The target is Tail protein.

Target sequence: MIGTLGDVAFEVSTDKVLTFQSLRRAGKARYQKHDVISTKPVLEFVGDDLDEIPLTIRLDATKGVNVIGEITRLRDYKTNGERLTLIMGGNVLGDFVIESADDTWERVTNRGQPIVASVSLSLIESVI

Starting binder: SMLRKLIRKAKTAQDLYDRIKEKTDEAIKSGDKDAINEVFVAVILLIMIYFHNIEKAEKAGEDDELNEERFEYIEKLQELGYRLADKLNQ

Backbone model:
């Protein structure tokens, strides 16, 4: 799935949002036919940060991405409190501000430059 | 947002799902594409939150019962998402 957050283009690292592809867990759940009725508190399911939307994006230099440049741009967005439109698969999901951005370098060159990185974002909805 | 309001009103995970399903049914019956899109965004955002919390719990080595329930609600939410997307494409 292709998306954008502001001017940053990305592929969604989890491609399951609009597809029915939970095969590794699907056998048990499908045979139960969604008969689970959970009485557990909603906060156990959604977490204690009700206003935050998590997004993890993957940056890959082998696909022509300037990994350091995009990480820097995301950090600048956060520092400046910029209002960013989130679009996924052609669907506008809303306008957000980056609350946190944590990058993890998954592959580096022998000189320590990132080839592949993941950025874990927490987004807060911005209301105009 | 719609999702934030629904989460604040819901007491349990099932209650949250029931409220979203009600909004889905109402929006589809209305034929109002703006209303349908609002519910669709709420559905997608909740699916993203559940996937995130599944990953967080797996990394923490936590019991998988809660994650199995999250997966089941993801599947139910995906069914609602397909219904909403079909109407948006008409």

Structures and outcomes here are all computational: a prediction, not an assay, decides each one.

## Design 1

Provided I47L, Y50T and Q78I are present, the binder's predicted hold on the target stays about the same. In binder helix 3, L47 gives up the contact with target V17, and the small T50 only grazes target F45, where the tyrosine packs. Position 78, in helix 4, is marginal before and after. The binder shifts and its E55 finds a salt bridge to target K16, which may offset the losses. The starting binder remains the template, the best design so far and the base for new substitutions.

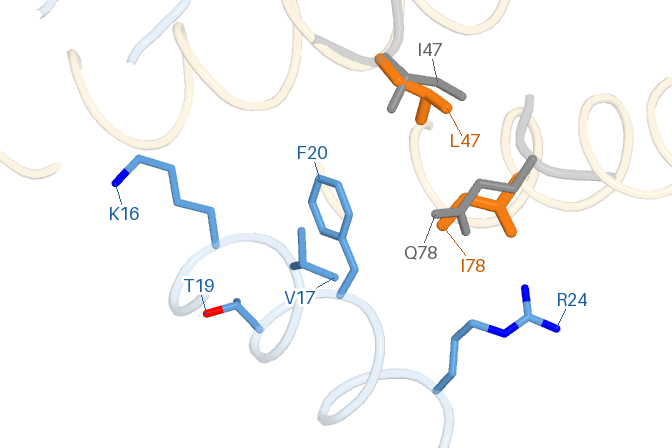
Binder Q78I and I47L near target V17, F20 and R24, with old side chains gray, new ones orange and target residues blue. Dashes in these pictures mark polar contacts in a single prediction; the description keeps to bonds found in a majority of the models.

## Design 2

Next come F40Y, E69Q and R70F. Predicted verdict: a loss. In the template, F40 in helix 3 rests on target L18 and N91. In helix 4, E69 pairs with target K40, while R70 hydrogen-bonds to the backbone of target E44 and F45. The variant has no reliable pose, but glutamine cannot form that salt bridge and a phenyl ring cannot donate those hydrogen bonds.

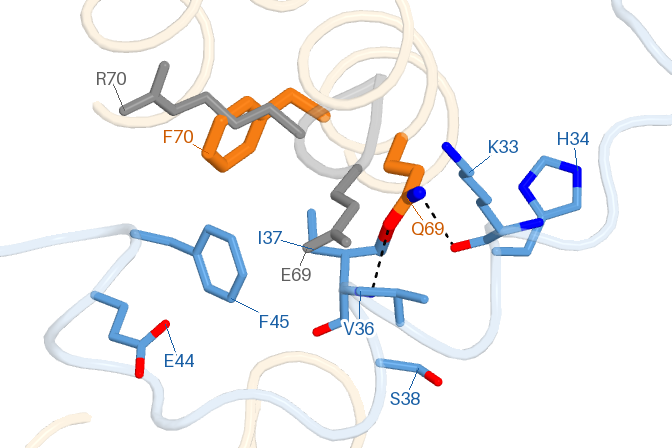
Binder E69Q and R70F beside target S38, E44 and F45.

## Design 3

If Q14I, I44L and L66A are made, binding is predicted to be poorer. The template's Q14, in helix 2, meets target I37 and S38, its I44 sits against target V17, L18 and L93, and its L66 covers target E44 and F45. Alanine would offer less surface to that last patch, though the variant's placement is too uncertain to confirm this.

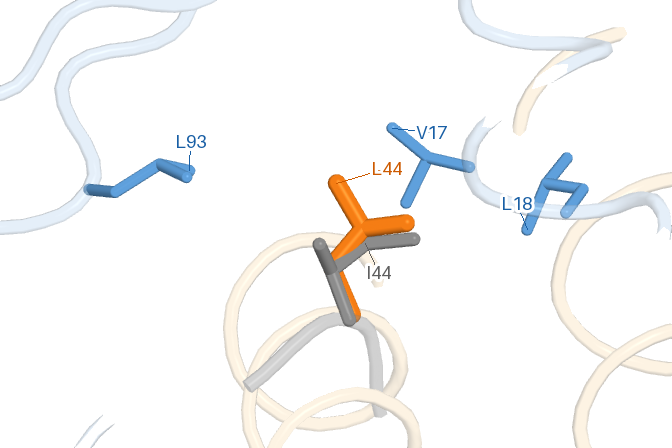
Binder I44L with target V17, L18 and L93.

## Design 4

After L45Y, I47V and F71L, the binder is expected to hold on more loosely than the template does. Beforehand, binder L45 just brushes target I53, I47 touches target V17, and F71 lies against target S22 and R25. A bulky tyrosine may fit poorly in helix 3, but without a dependable pose the cause stays open.

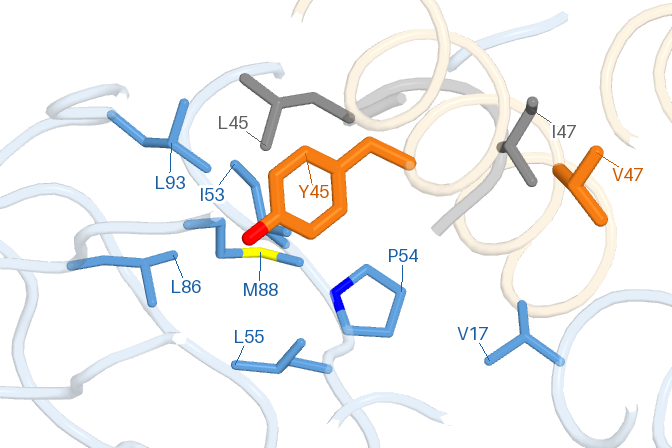
Binder L45Y and I47V near target V17, I53 and M88.

## Design 5

With Y50N, E69S and E75P present, the predicted hold loosens sharply. The binder gives up two side chains that lean on target F45, one of which, E69, also bonds to target S38 and K40. Binder E75 has no stable partner, but proline lacks a backbone NH and could distort helix 4. The new contacts cannot be placed with confidence.

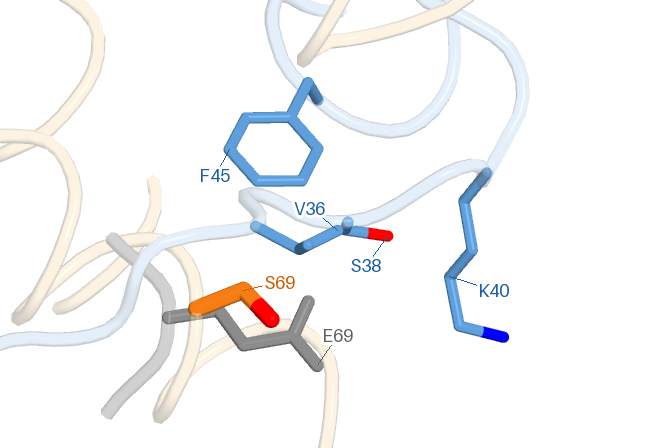
Binder E69S among target V36, S38, K40 and F45.

## Design 6

The substitutions are L16W, V41E and F71Y. Predicted verdict: a large loss. In the template, L16 in helix 2 touches target V42, V41 in helix 3 touches target L93, and F71 meets target S22 and R25. No trustworthy pose emerges. Crowding by tryptophan is one possible cause, and the cost of burying a charge beside a leucine is another.

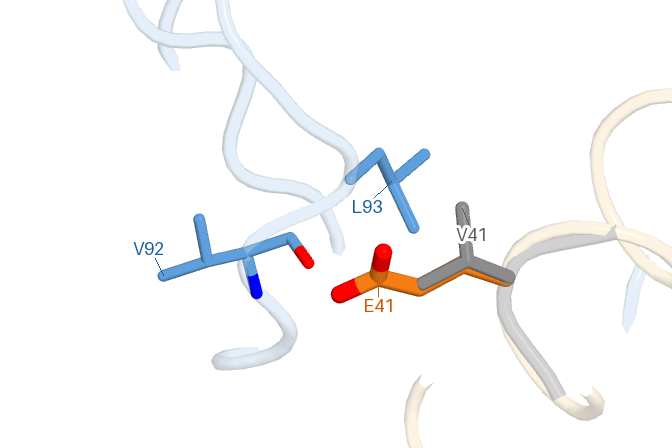
Binder V41E, laid onto the template's pose, beside target V92 and L93.

## Design 7

If L45G, I47L and Q78E are made, expect poorer binding. Binder positions 45 and 78 only skim the target in the template, and I47L has already appeared in a neutral design. The variant's position is unresolved, so contacts do not explain the result. Glycine's flexibility might weaken helix 3.

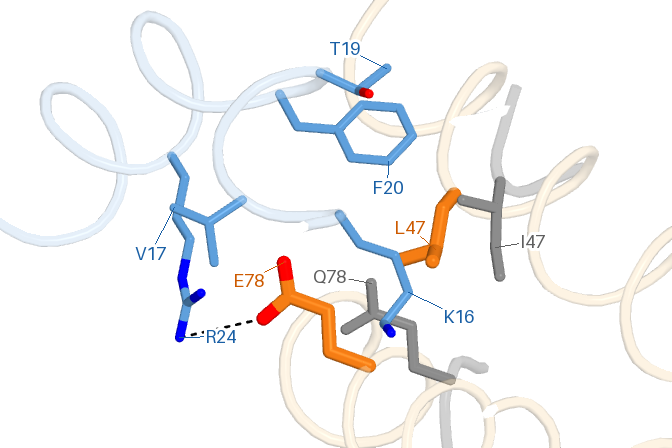
Binder Q78E and I47L near target V17, T19 and F20.

## Design 8

After I49L, H52Y and Q78K, the modelled grip is looser than the template's. In helix 3, the original I49 fits against target V46, I53 and P54, and H52 shares that proline. Different branching and a larger ring could upset this fit, while lysine adds a charge at a marginal site. There is no firm pose to check either idea.

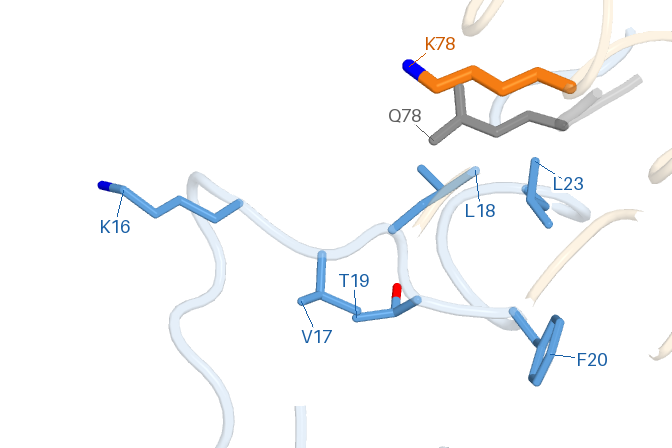
Binder Q78K near target V17, L18, T19 and F20.

## Design 9

Provided F71M, E79P and Y82K are present, the predicted hold is about unchanged. All three lie in helix 4. M71 loses touch with target S22 and R25, K82 lets go of target L18 and T19, and position 79 has no regular partner either way. The two aromatic rings seem dispensable in this setting, and even a proline is tolerated. The template stays.

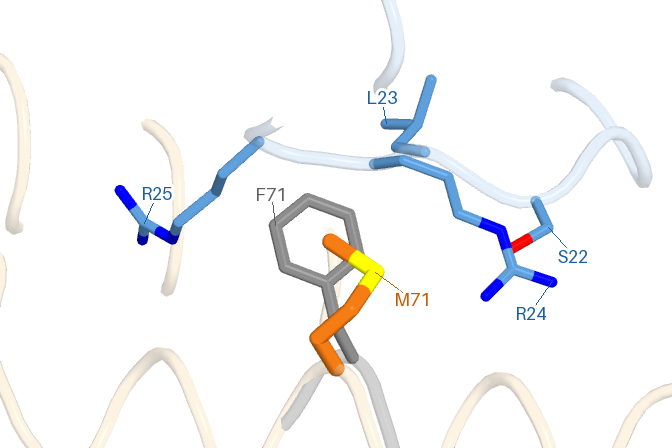
Binder F71M beside target S22, R24 and R25.

## Design 10

Now take I47F, E69N and E75Q. Predicted verdict: neutral. Binder F47 scarcely reaches target V17, and Q75 remains unengaged. N69 loses the hydrogen bond to target S38 and the salt bridge to target K40, yet sits against target V36 and F45. Losing that charge is therefore unlikely, by itself, to explain designs 2 and 5.

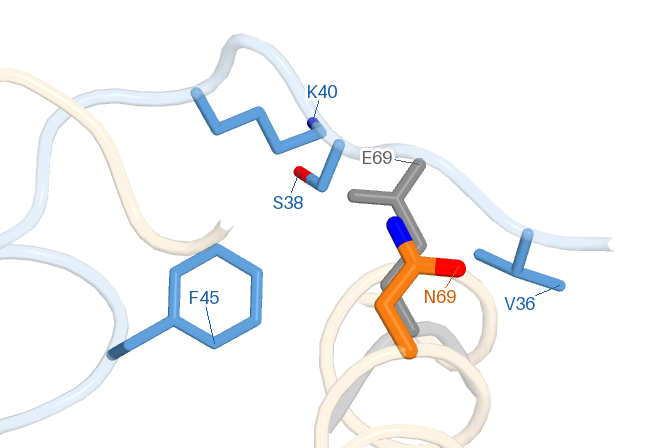
Binder E69N with target V36, S38, K40 and F45.

## Design 11

If R4K, I47A and E68N are made, computed binding is comparable. In helix 1, K4 keeps the positive charge and the salt bridge to target D51. A47 no longer reaches target V17, and N68 drops the salt bridge to target K28, suggesting that neither contact is essential. The starting binder is still the template.

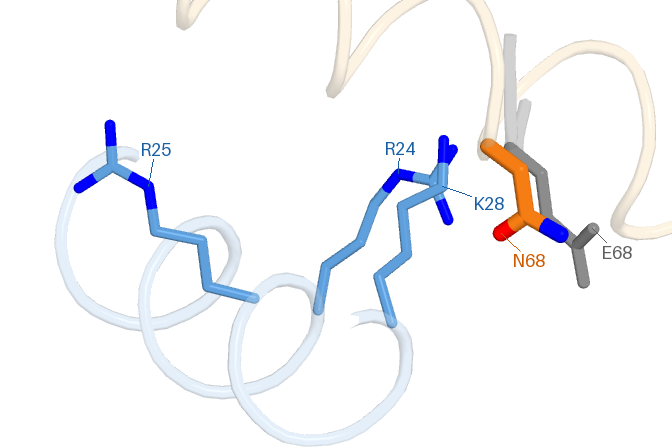
Binder E68N near target R24, R25 and K28.

## Design 12

After F51Q, F71Y and A85K, the binder is predicted to hold on far more tightly than the template does. In helix 3, F51 hardly meets target V17, whereas Q51 settles against target F20. In helix 4, Y71 keeps the ring's packing and adds a hydrogen bond to target S22, and K85 reaches target D15 for a salt bridge that alanine cannot make.

Each substitution adds a contact, so none can take sole credit. F71Y also appears in design 6, which hints that its companions cause that loss. This design becomes the template.

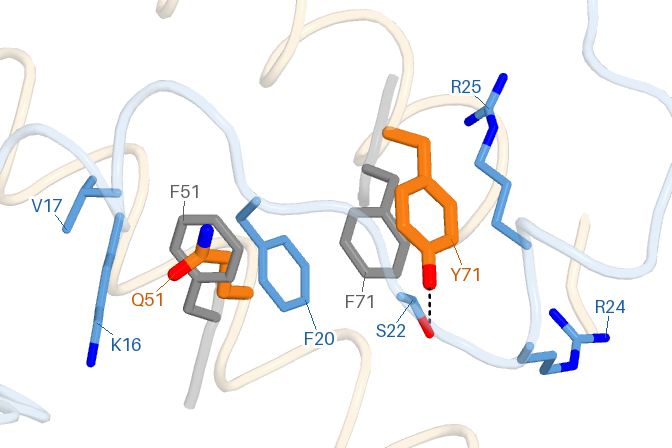
Binder F71Y and F51Q with target V17, F20, S22 and R25.

## Design 13

With A13E, L66W and E69D present, the predicted hold weakens greatly. In helix 2, E13 still touches target F45 but loses the backbone hydrogen bond to target K40. W66 leaves target E44 and F45. The shorter D69 keeps its salt bridge but loses target V36, S38 and F45. The pose shifts, perhaps because this snug region cannot accommodate the larger side chains at 13 and 66.

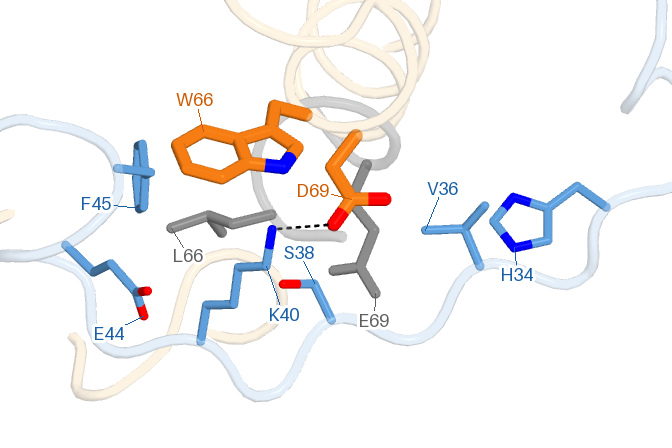
Binder E69D and L66W near target S38, K40, E44 and F45.

## Design 14

This design carries R4K, N37D and N53H. Predicted verdict: a gain. K4 keeps salt bridges to target D51 and E125, and rests against target L50 instead of bonding to its backbone. In helix 3, position 37 trades a hydrogen bond to the backbone of target G89 for bonds to target N91 and the G90 backbone. H53 loses the bond to target F45 but keeps the one to target V46 and adds packing there.

R4K also appears in a neutral design, so the helix 3 pair may matter more, though neither is isolated. All three carry forward into the new template.

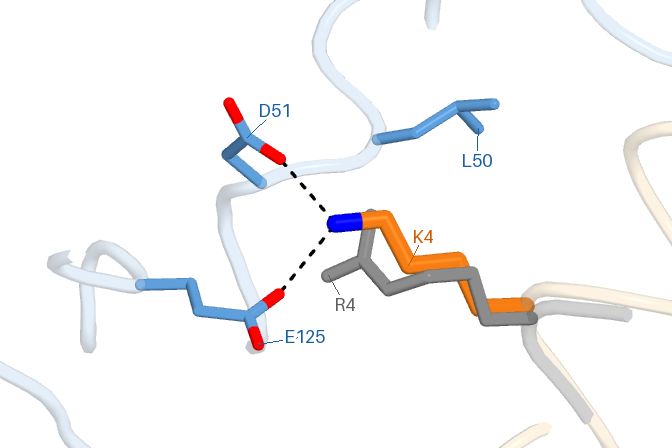
Binder R4K with target L50, D51 and E125.

## Design 15

If Q14A, V41A and L66V are made, binding is expected to be much poorer. Binder V41 spans target M1, M88 and L93, while A41 reaches only M1. A14 loses the backbone hydrogen bond to target S38, although V66 still contacts target E44 and F45. Binder D37 also loses its hydrogen bonds, so a smaller residue at 41 may unsettle that stretch of helix 3.

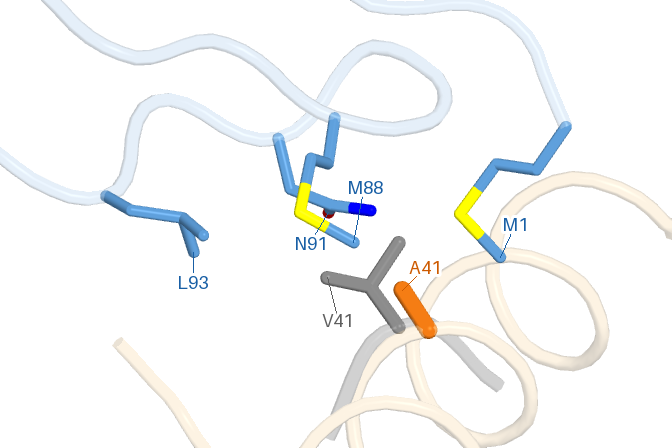
Binder V41A facing target M1, M88, N91 and L93.

## Design 16

After V41L, H53L and Y73L, the modelled hold is far looser than the template's. L41 keeps its hydrophobic partners and adds target N91. L53 stays against target V46 but loses the hydrogen bond to its backbone. In helix 4, L73 retains target F45 while losing target V36 and the bond to the S38 backbone. Leucine side chains cannot satisfy these polar groups, which plausibly contributes, as may binder D37's lost bond to target G90.

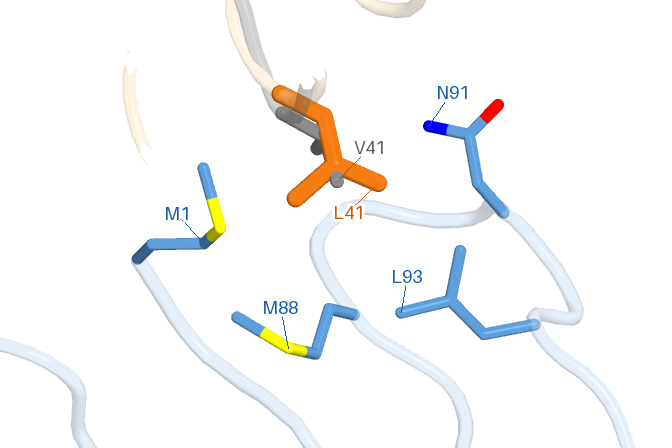
Binder V41L facing target M1, M88, N91 and L93.

## What this target wants

The best design overall is design 14, predicted to bind far better than the start. It carries R4K, N37D, F51Q, N53H, F71Y and A85K.

Final binder: SMLKKLIRKAKTAQDLYDRIKEKTDEAIKSGDKDAIDEVFVAVILLIMIYQHHIEKAEKAGEDDELNEERYEYIEKLQELGYRLKDKLNQ

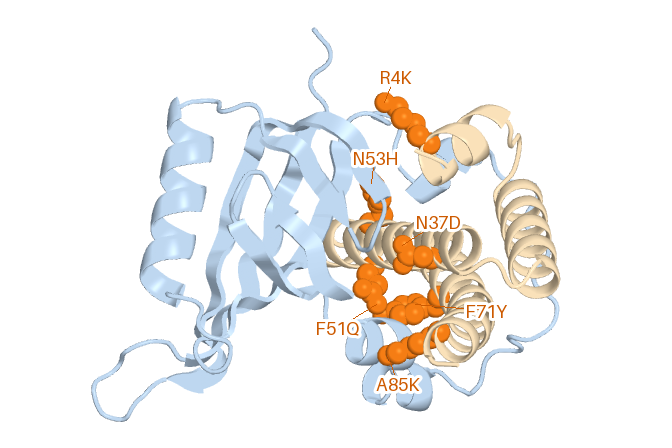
The final complex, with the target pale blue, the binder pale orange and side chains that differ from the start as orange spheres.

The predictions favor a hydrophobic face on binder helix 3, with F40, V41 and I44 covering the patch around target M1, L18 and L93, and I49 against target V46 and P54. They also favor close packing around target F45, supplied by a small A13, an aliphatic L66 and an aromatic Y73. Every design that changes V41 or L66 fares worse, though always alongside other substitutions.

Around these patches, the favored side chains are polar and matched to a partner. Positive charges at binder 4 and 85 meet target D51, E125 and D15, while binder D37, H53, R70 and Y73 hydrogen-bond to the target's backbone. Binder Q51 and Y71 both rest on target F20. Position 47 is permissive, with leucine, phenylalanine and alanine each appearing in a neutral design.

The predictions argue against charging or resizing binder V41, adding bulk at 13 and 66, and replacing the hydrogen-bonding side chains at 53, 70 and 73 with purely hydrophobic ones. Because the substitutions come in groups, each of these preferences is an inference.